# Tuning a minibinder against a GntR-type protein

The starting design was a 76-residue minibinder set against an HTH GntR-type domain-containing protein from Eubacteriales. The target sequence may represent just one domain of that protein.

Target: MMNWAIDTKERLYQKLADEIFFRVLHGEFPPGSKLPSRTVLIKEANTSQDTLRKALVQLTVQKVLFKTRQGVYVTSDEQVLKKVRQQYIERTISKCQSALKKVNCEANIQIENEFE

Starting design: QNFRFRVNMSPKSLKKLAREMGDVTEDDIERALRESGGDVDAARRLLADTFFGDSLLVYIIFEGYLELERERRRRQ

Here is the predicted structure of the unmutated complex.
């Protein structure tokens, strides 16, 4: 019972936050740009208002996003983006290694930085 | 598209990782490559869109698969 609520809810908004950030890194949401409206994001991600709200709060706390009168914007702060990118990569690799450890497997997973 | 990974794991470990962390299968990867005309970068993006919320994980699994395919071709 407890696993249902924690696993499902935390994974959904965390996954959405990660996906939005992934799109920031890939340039679909460039630094300094305005995010699509909440209505558009809910439709495109096939998610709920509550899940999106939590995802946007997380990204705002991380300073990836900031709110203005005109909408929600992606930061232009390269140091913030670099820090959050590193955290995102490390968290994902750690999840992979933890999953492999549960089944007595190991892997060497390393990020290669091919851009300057 | 700047997420290049070096992934060294056995075929057994890769299958277990895919099962534990997501639903990406060999069939999904082959389908994405086929639909992308063999364009690896396009296939990677198609997979990331299909498995929304796990895009970086998909990149890791896909790179593991590509490395195993390269090894298999070298043996033939």
């Amino acid at each position: 019972m407890m696993n249902w609520a924690i696993d499902t809810k935390e994974r959904l908004y965390q996954k959405l936050a990660d996906e939005i950030f992934f799109r920031v890194l890939h340039g679909e949401f460039p630094p300094g740009s305005k995010l699509p409206s909440r209505t558009v994001l809910i439709k495109e991600a096939n998610t709920s208002q509550d899940t999106l709200r939590k995802a946007l709060v997380q990204l705002t706390v991380q300073k990836v996003l900031f709110k203005t009168r005109q909408g929600v914007y992606v930061t232009s702060d390269e140091q913030v983006l670099k820090k959050v990118r590193q955290q995102y990569i490390e968290r994902t690799i750690s999840k992979c290694q933890s999953a492999l450890k549960k089944v007595n497997c190991e892997a060497n997973i390393q990020i290669e930085n091919e851009f300057e | 598209q700047n997420f290049r990974f070096r992934v060294n794991m056995s075929p057994k470990s890769l299958k277990k990782l895919a099962r534990e962390m997501g639903d990406v299968t060999e069939d999904d990867i082959e389908r994405a490559l086929r639909e992308s005309g063999g364009d690896v970068d396009a296939a990677r993006r198609l997979l990331a869109d299909t498995f929304f919320g796990d895009s970086l994980l998909v990149y890791i699994i896909f790179e593991g698969y590509l490395e195993l395919e390269r090894e298999r071709r070298r043996r033939q």

Every structure and every effect on binding described here came from computational prediction, and none was measured.

The binder's first strand and the loop before it ran alongside target residues Asn108 to Glu112, joined by backbone hydrogen bonds. Binder helix 1 lay against the target from Lys95 to Cys105. Binder helix 4 presented Leu56, Tyr59 and Ile60 to a largely hydrophobic surface that included target Phe22, Tyr88, Ile89 and Ile109, while the preceding loop reached target Lys15 and Glu19.

Each variant was made from the best design so far, called the current lead, and compared with it. Mutations always refer to the binder.

## 1. Glu20Ile

Glu20Ile, in helix 1, left predicted affinity about the same and was not kept. Glutamate had touched target Val103, and isoleucine reached Ala99 as well. Elsewhere, binder Phe3 left target Ile111, and binder Gly53 lost its backbone hydrogen bond to target Glu19. These losses may have offset the added hydrophobic contact.

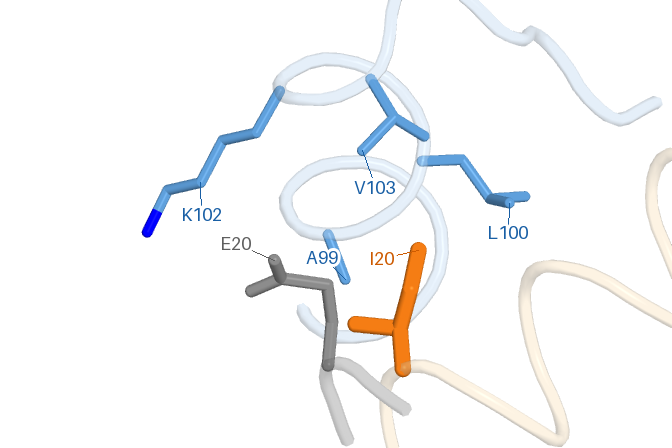
Glu20Ile beside target Ala99, Leu100, Lys102 and Val103, with the old side chain in gray, the new one in orange and target residues in blue. Dashes in these pictures mark polar contacts in a single prediction; some don't hold up in repeat predictions, and the text doesn't count them.

## 2. Thr50Arg

With Thr50Arg, in helix 3, computed binding went up, and the variant became the current lead. Neither side chain made steady contact with the target. Binder Arg4 gained a contact with target Glu112, but the contacts offer no clear explanation for the improvement.

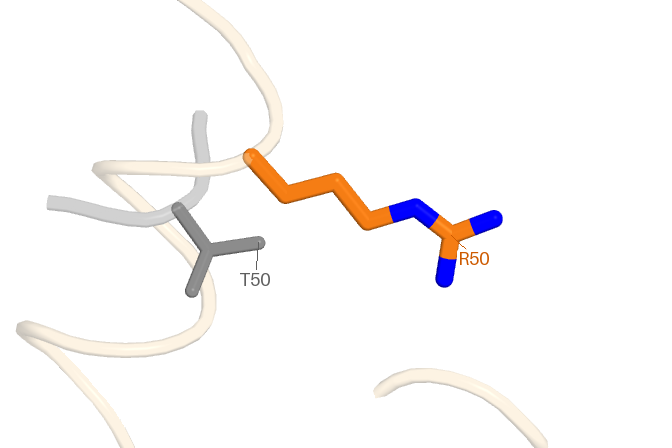
Thr50Arg, with no target residue near enough to be drawn.

## 3. Ser55Tyr

Ser55Tyr, in helix 4, was predicted to impair binding severely and was discarded. Serine had hydrogen-bonded to target Glu19 and rested against Phe22. With tyrosine, the binder could not be placed reliably, which suggests that this spot had no room for an aromatic ring.

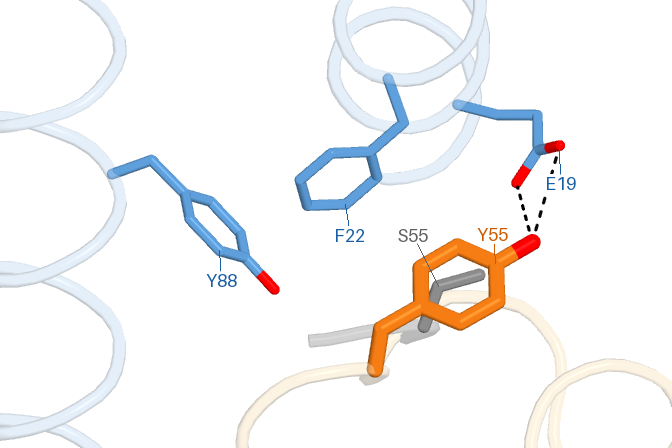
Ser55Tyr with target Glu19, Phe22 and Tyr88.

## 4. Leu56Ile

Predicted affinity fell sharply with Leu56Ile, also in helix 4, so leucine stayed. It had nestled against target Tyr88, Ile89 and Thr92, whereas the variant had no dependable binding arrangement. Isoleucine is equally large but branches closer to the backbone, so its shape or its lower helix propensity may have been responsible.

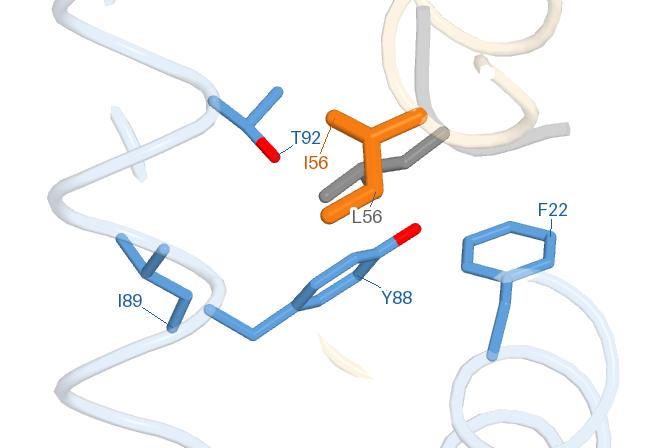
Leu56Ile with target Phe22, Tyr88, Ile89 and Thr92.

## 5. Glu20Met

The modelled interface improved greatly with Glu20Met, which was carried forward. In the current lead, glutamate had only grazed target Ala99, Lys102 and Val103. Methionine lay against target Lys95 and Ala99, and its long, flexible, nonpolar chain may have fitted where the shorter isoleucine could not.

Other contacts shifted too. Binder Phe5 gained target Ile109, binder Lys12 met target Cys105, and binder Ser13 moved from that cysteine to Leu100. Binder Met21 and Phe3 gave up target Lys95 and Ile111, respectively.

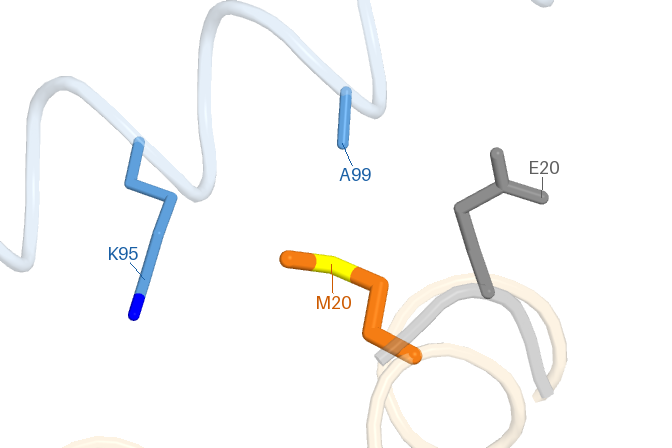
Glu20Met with target Lys95 and Ala99, the old binder superimposed on the new pose.

## 6. Arg44Leu

Arg44Leu, in helix 3, underperformed badly in silico and was dropped. Arginine had leaned on target Phe22, and the leucine variant gave no trustworthy pose. Leucine can also sit well against an aromatic ring, so that contact alone does not explain the loss.

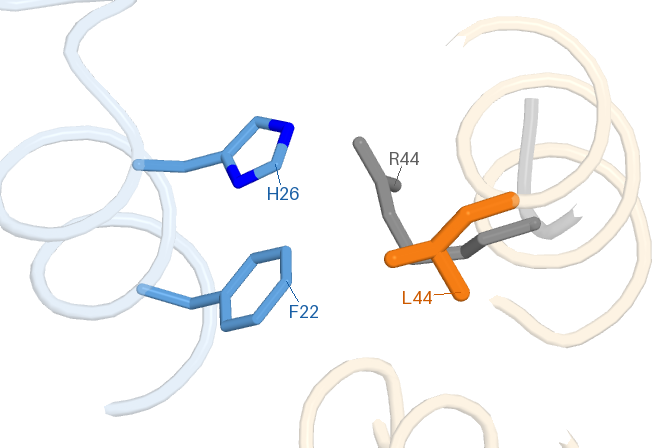
Arg44Leu near target Phe22 and His26.

## 7. Ile60Leu

Computed binding went down steeply with Ile60Leu, in helix 4, and the current lead stood. Isoleucine had touched target Cys96 and Ile109, but with leucine the binder's placement became uncertain. Since size and hydrophobicity hardly changed, this patch probably depended on side-chain shape.

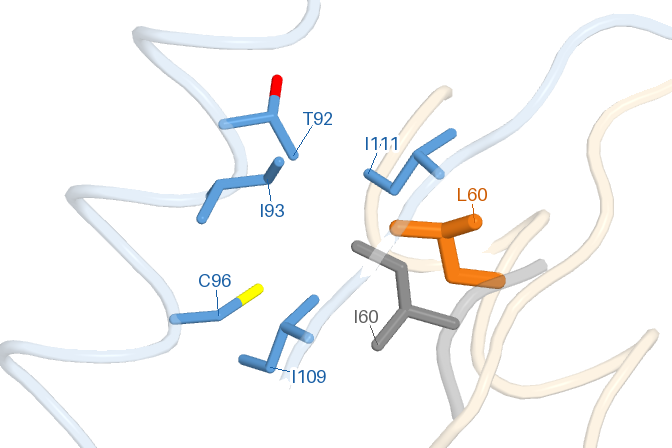
Ile60Leu among target Thr92, Ile93, Cys96, Ile109 and Ile111.

## 8. Ser55Gly

Predicted affinity rose with Ser55Gly, and the mutation joined the current lead. Glycine gave up serine's hydrogen bond to target Glu19 and only brushed Phe22 and Tyr88. Meanwhile, binder Arg45 gained contacts with target Phe22 and His26 and a salt bridge to Glu28. Binder Phe3 and Arg44 left target Phe22, and binder Phe5 left target Ile109.

Taken with the tyrosine result, this suggests that space mattered more at position 55 than the hydrogen bond. Removing the side chain may have let helix 3 settle differently against the target.

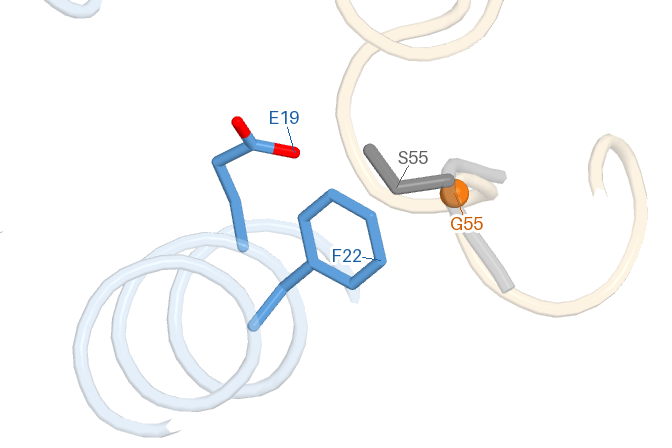
Ser55Gly beside target Glu19 and Phe22.

## 9. Val7Ile

The modelled interface deteriorated markedly with Val7Ile, in the first strand, and valine was retained. Valine had sat against target Ile109, whereas isoleucine only skimmed Asn108 and Ile109. Binder Phe5 also lost target Ile93, although binder Phe3 gained target Ile111 and binder Arg4 formed a salt bridge with target Glu114. The added bulk may have disturbed the seating of the strand.

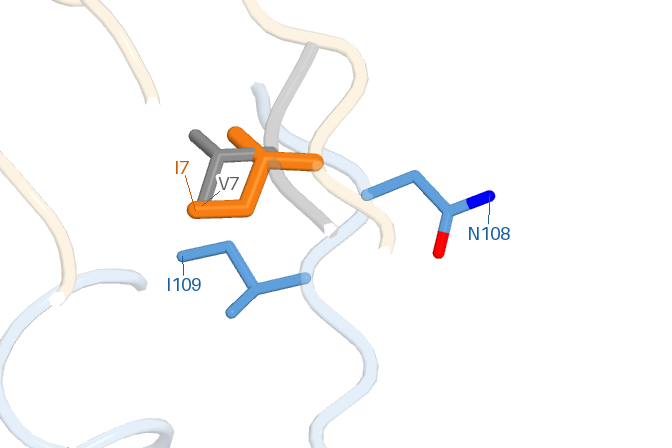
Val7Ile alongside target Asn108 and Ile109.

## 10. Leu17Glu

Leu17Glu, in helix 1, caused a large fall in predicted affinity and was rejected. Leucine had covered target Cys96 and Leu100, and no reliable complex emerged with glutamate. A likely reason is the cost of burying a charge against a nonpolar patch.

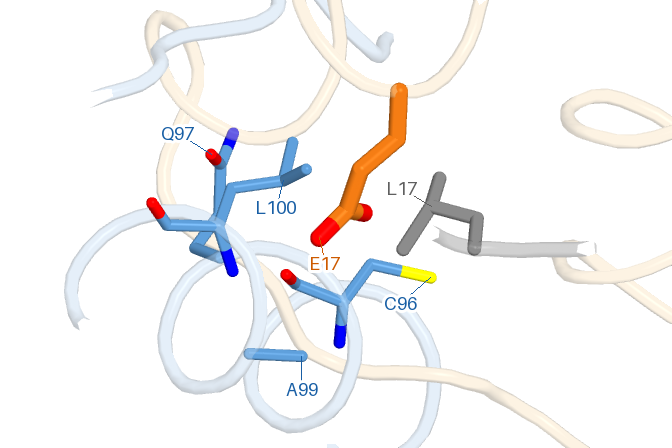
Leu17Glu with target Cys96, Gln97, Ala99 and Leu100, the variant superimposed on the earlier design's pose.

## 11. Asn2Pro

Asn2Pro, in the N-terminal loop, outperformed the current lead in silico and replaced it. Asparagine had made only glancing contact with target Glu114. Proline instead rested on target Leu25 and His26, with a backbone hydrogen bond to Arg85. Binder Phe3 gained target Phe22 and Tyr88, and binder Phe5 regained target Ile109. Proline restricts the backbone and may have held the loop against this hydrophobic surface.

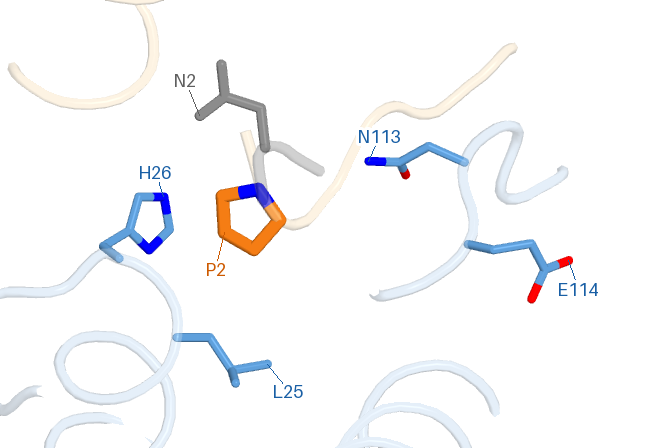
Asn2Pro with target Leu25, His26, Asn113 and Glu114.

## 12. Lys16Glu

Computed binding was essentially unchanged by Lys16Glu, in helix 1, so lysine stayed. Lysine had touched target Ala99, Leu100 and Val103, and glutamate kept Leu100 and Val103. Tolerance of a charge reversal suggests that the contact relied mainly on the side chain's hydrocarbon stem.

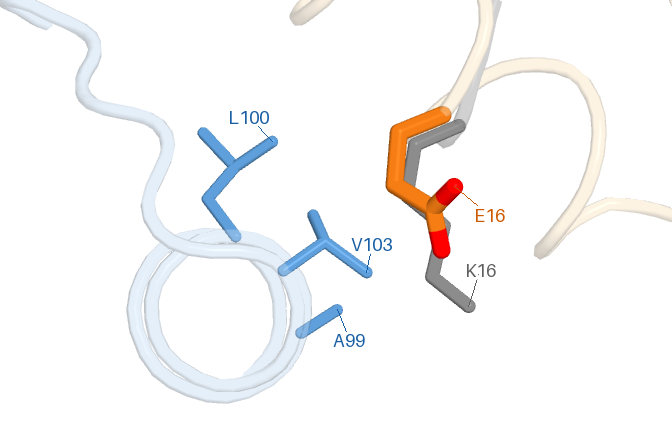
Lys16Glu near target Ala99, Leu100 and Val103.

## 13. Leu56Met

Leu56Met was predicted to impair binding and was not adopted. Methionine met target Tyr88, Ile89 and Thr92 just as leucine had, so the contacts do not explain the decline. Together with the isoleucine result, it hints that leucine's particular shape suited this site.

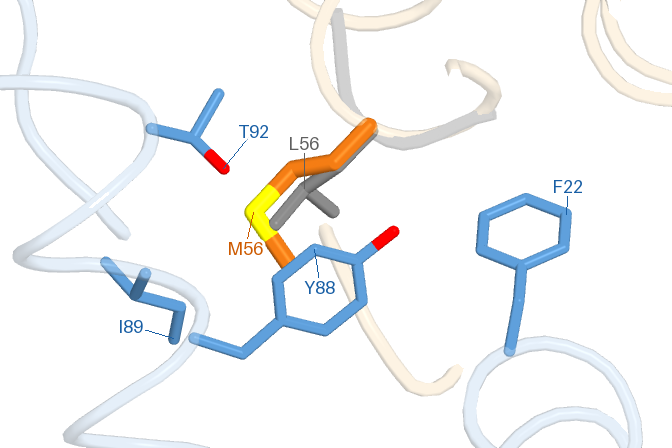
Leu56Met among target Phe22, Tyr88, Ile89 and Thr92.

## 14. Arg45Lys

Predicted affinity held about level with Arg45Lys, in helix 3, and the current lead was unchanged. Lysine preserved the contacts with target Phe22 and His26 and the salt bridge to Glu28. It also avoided arginine's close approach to the like-charged target Arg23, without evident benefit. Either long, positive side chain appeared to serve.

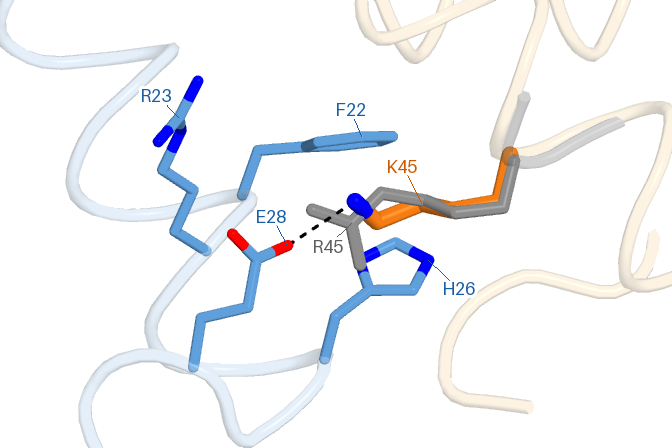
Arg45Lys with target Phe22, Arg23, His26 and Glu28.

## 15. Tyr59Lys

With Tyr59Lys, in helix 4, computed binding went far down, and the variant was set aside. Tyrosine had lain against target Phe22 and His26 and hydrogen-bonded to the histidine. Lysine kept the Phe22 contact and a hydrogen bond to His26 but lost the packing against its ring. Binder Arg45 also withdrew from both target rings, while binder Arg44 reached Phe22. Tyrosine's flat aromatic surface probably supplied something that a hydrogen bond alone could not.

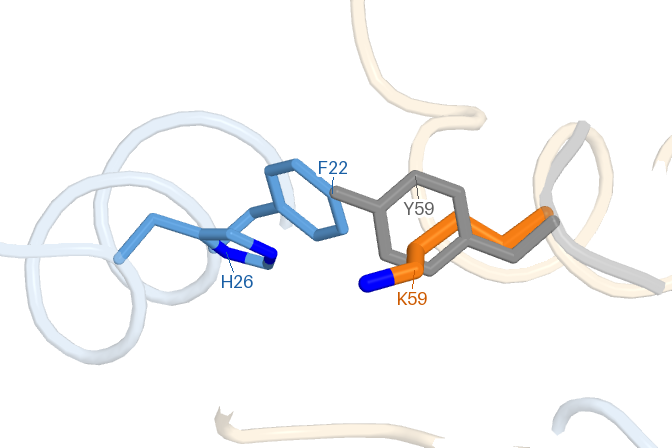
Tyr59Lys beside target Phe22 and His26.

## 16. Arg6Tyr

Arg6Tyr, in the first strand, underperformed in silico and was not kept. The backbone hydrogen bond with target Gln110 survived, but the side chain exchanged target Glu112 for Asn108. Binder Phe3 lost target His26 and binder Phe5 lost target Ile109, while binder Lys12 and Leu56 made new interactions. A positive side chain may better suit this acidic stretch of the target.

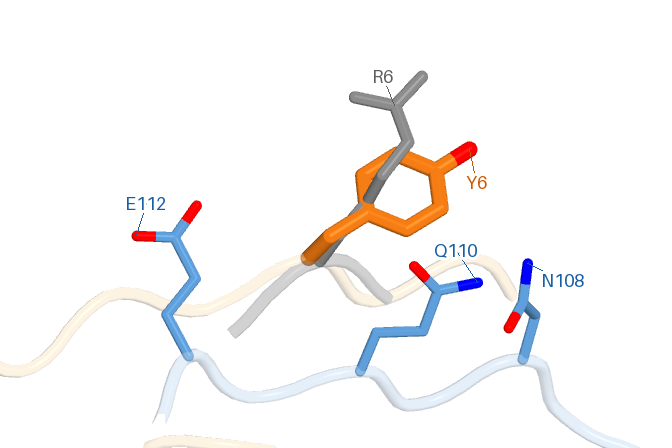
Arg6Tyr alongside target Asn108, Gln110 and Glu112.

## 17. Leu56Glu

The modelled interface deteriorated severely with Leu56Glu, and leucine again remained. Glutamate still touched target Tyr88 and Thr92 and formed salt bridges with Arg91 and Lys95, but it lost Ile89 and came near the negative Asp18. Binder Pro2 also lost its hold on target Leu25 and Arg85, and binder Phe3 left target Phe22. The new salt bridges apparently could not replace a well-fitted hydrophobic side chain.

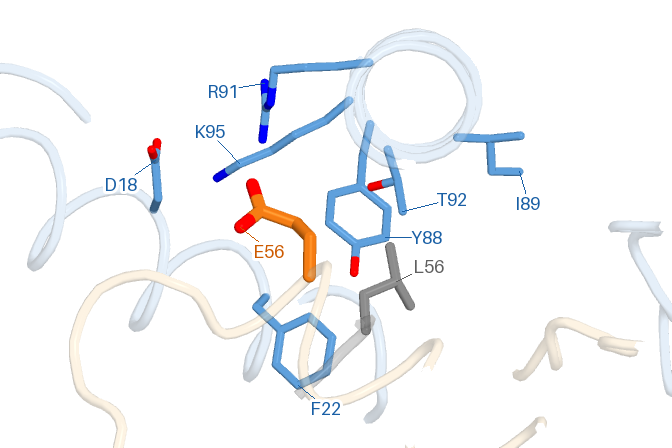
Leu56Glu with target Asp18, Tyr88, Ile89, Arg91, Thr92 and Lys95.

## 18. Leu17Ile

Predicted affinity fell steeply with Leu17Ile, which was rejected. Like leucine, isoleucine touched target Cys96 and Leu100. Farther away, binder Pro2, Phe3 and Val7 lost target Leu25, Tyr88 and Ile109, respectively, although binder Met9 and Leu56 gained interactions. The local contacts do not explain the result, but branching near the backbone may have shifted helix 1.

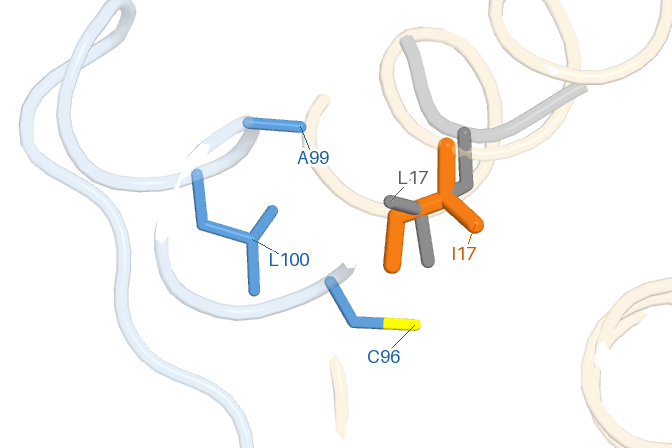
Leu17Ile near target Cys96, Ala99 and Leu100.

## The final design

The best design was variant 11, which carried Asn2Pro, Glu20Met, Thr50Arg and Ser55Gly. It far outperformed the starting design in silico, and its interface was predicted with confidence.

Final design: QPFRFRVNMSPKSLKKLARMMGDVTEDDIERALRESGGDVDAARRLLADRFFGDGLLVYIIFEGYLELERERRRRQ

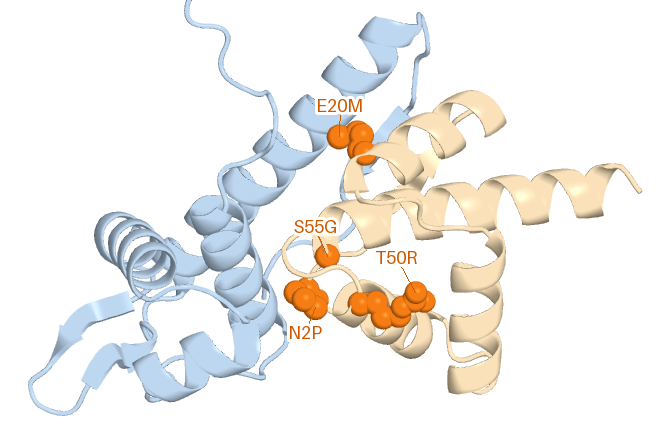
The whole final complex, with the target in pale blue, the binder in pale orange and the side chains that differ from the start as orange spheres.

## What this target wants from a binder

The predictions favored precisely shaped hydrophobic side chains at the center of the interface: binder Leu17 against target Cys96 and Leu100, binder Leu56 against target Tyr88, Ile89 and Thr92, and binder Val7 and Ile60 against target Ile109. Around target Phe22 and His26, they favored the binder's aromatic Tyr59 and accepted either arginine or lysine at position 45, within reach of target Glu28.

The binder's strand stayed paired with the target's backbone, with its Phe3 and Phe5 covering nearby hydrophobic surface and arginine preferred to tyrosine at position 6. Predicted gains came from a rigid proline at binder position 2, a flexible, nonpolar methionine at 20 and a minimal glycine at 55. Arginine was also favored at 44 and 50, for unclear reasons, while position 16 accepted either charge.

The predictions argued against bulk at binder position 55, negative charge at 17 or 56, and exchanging the ring at 59 for lysine. They also warned against assuming that similar hydrophobic residues are interchangeable, since such swaps at 7, 17, 56 and 60 all lowered computed binding.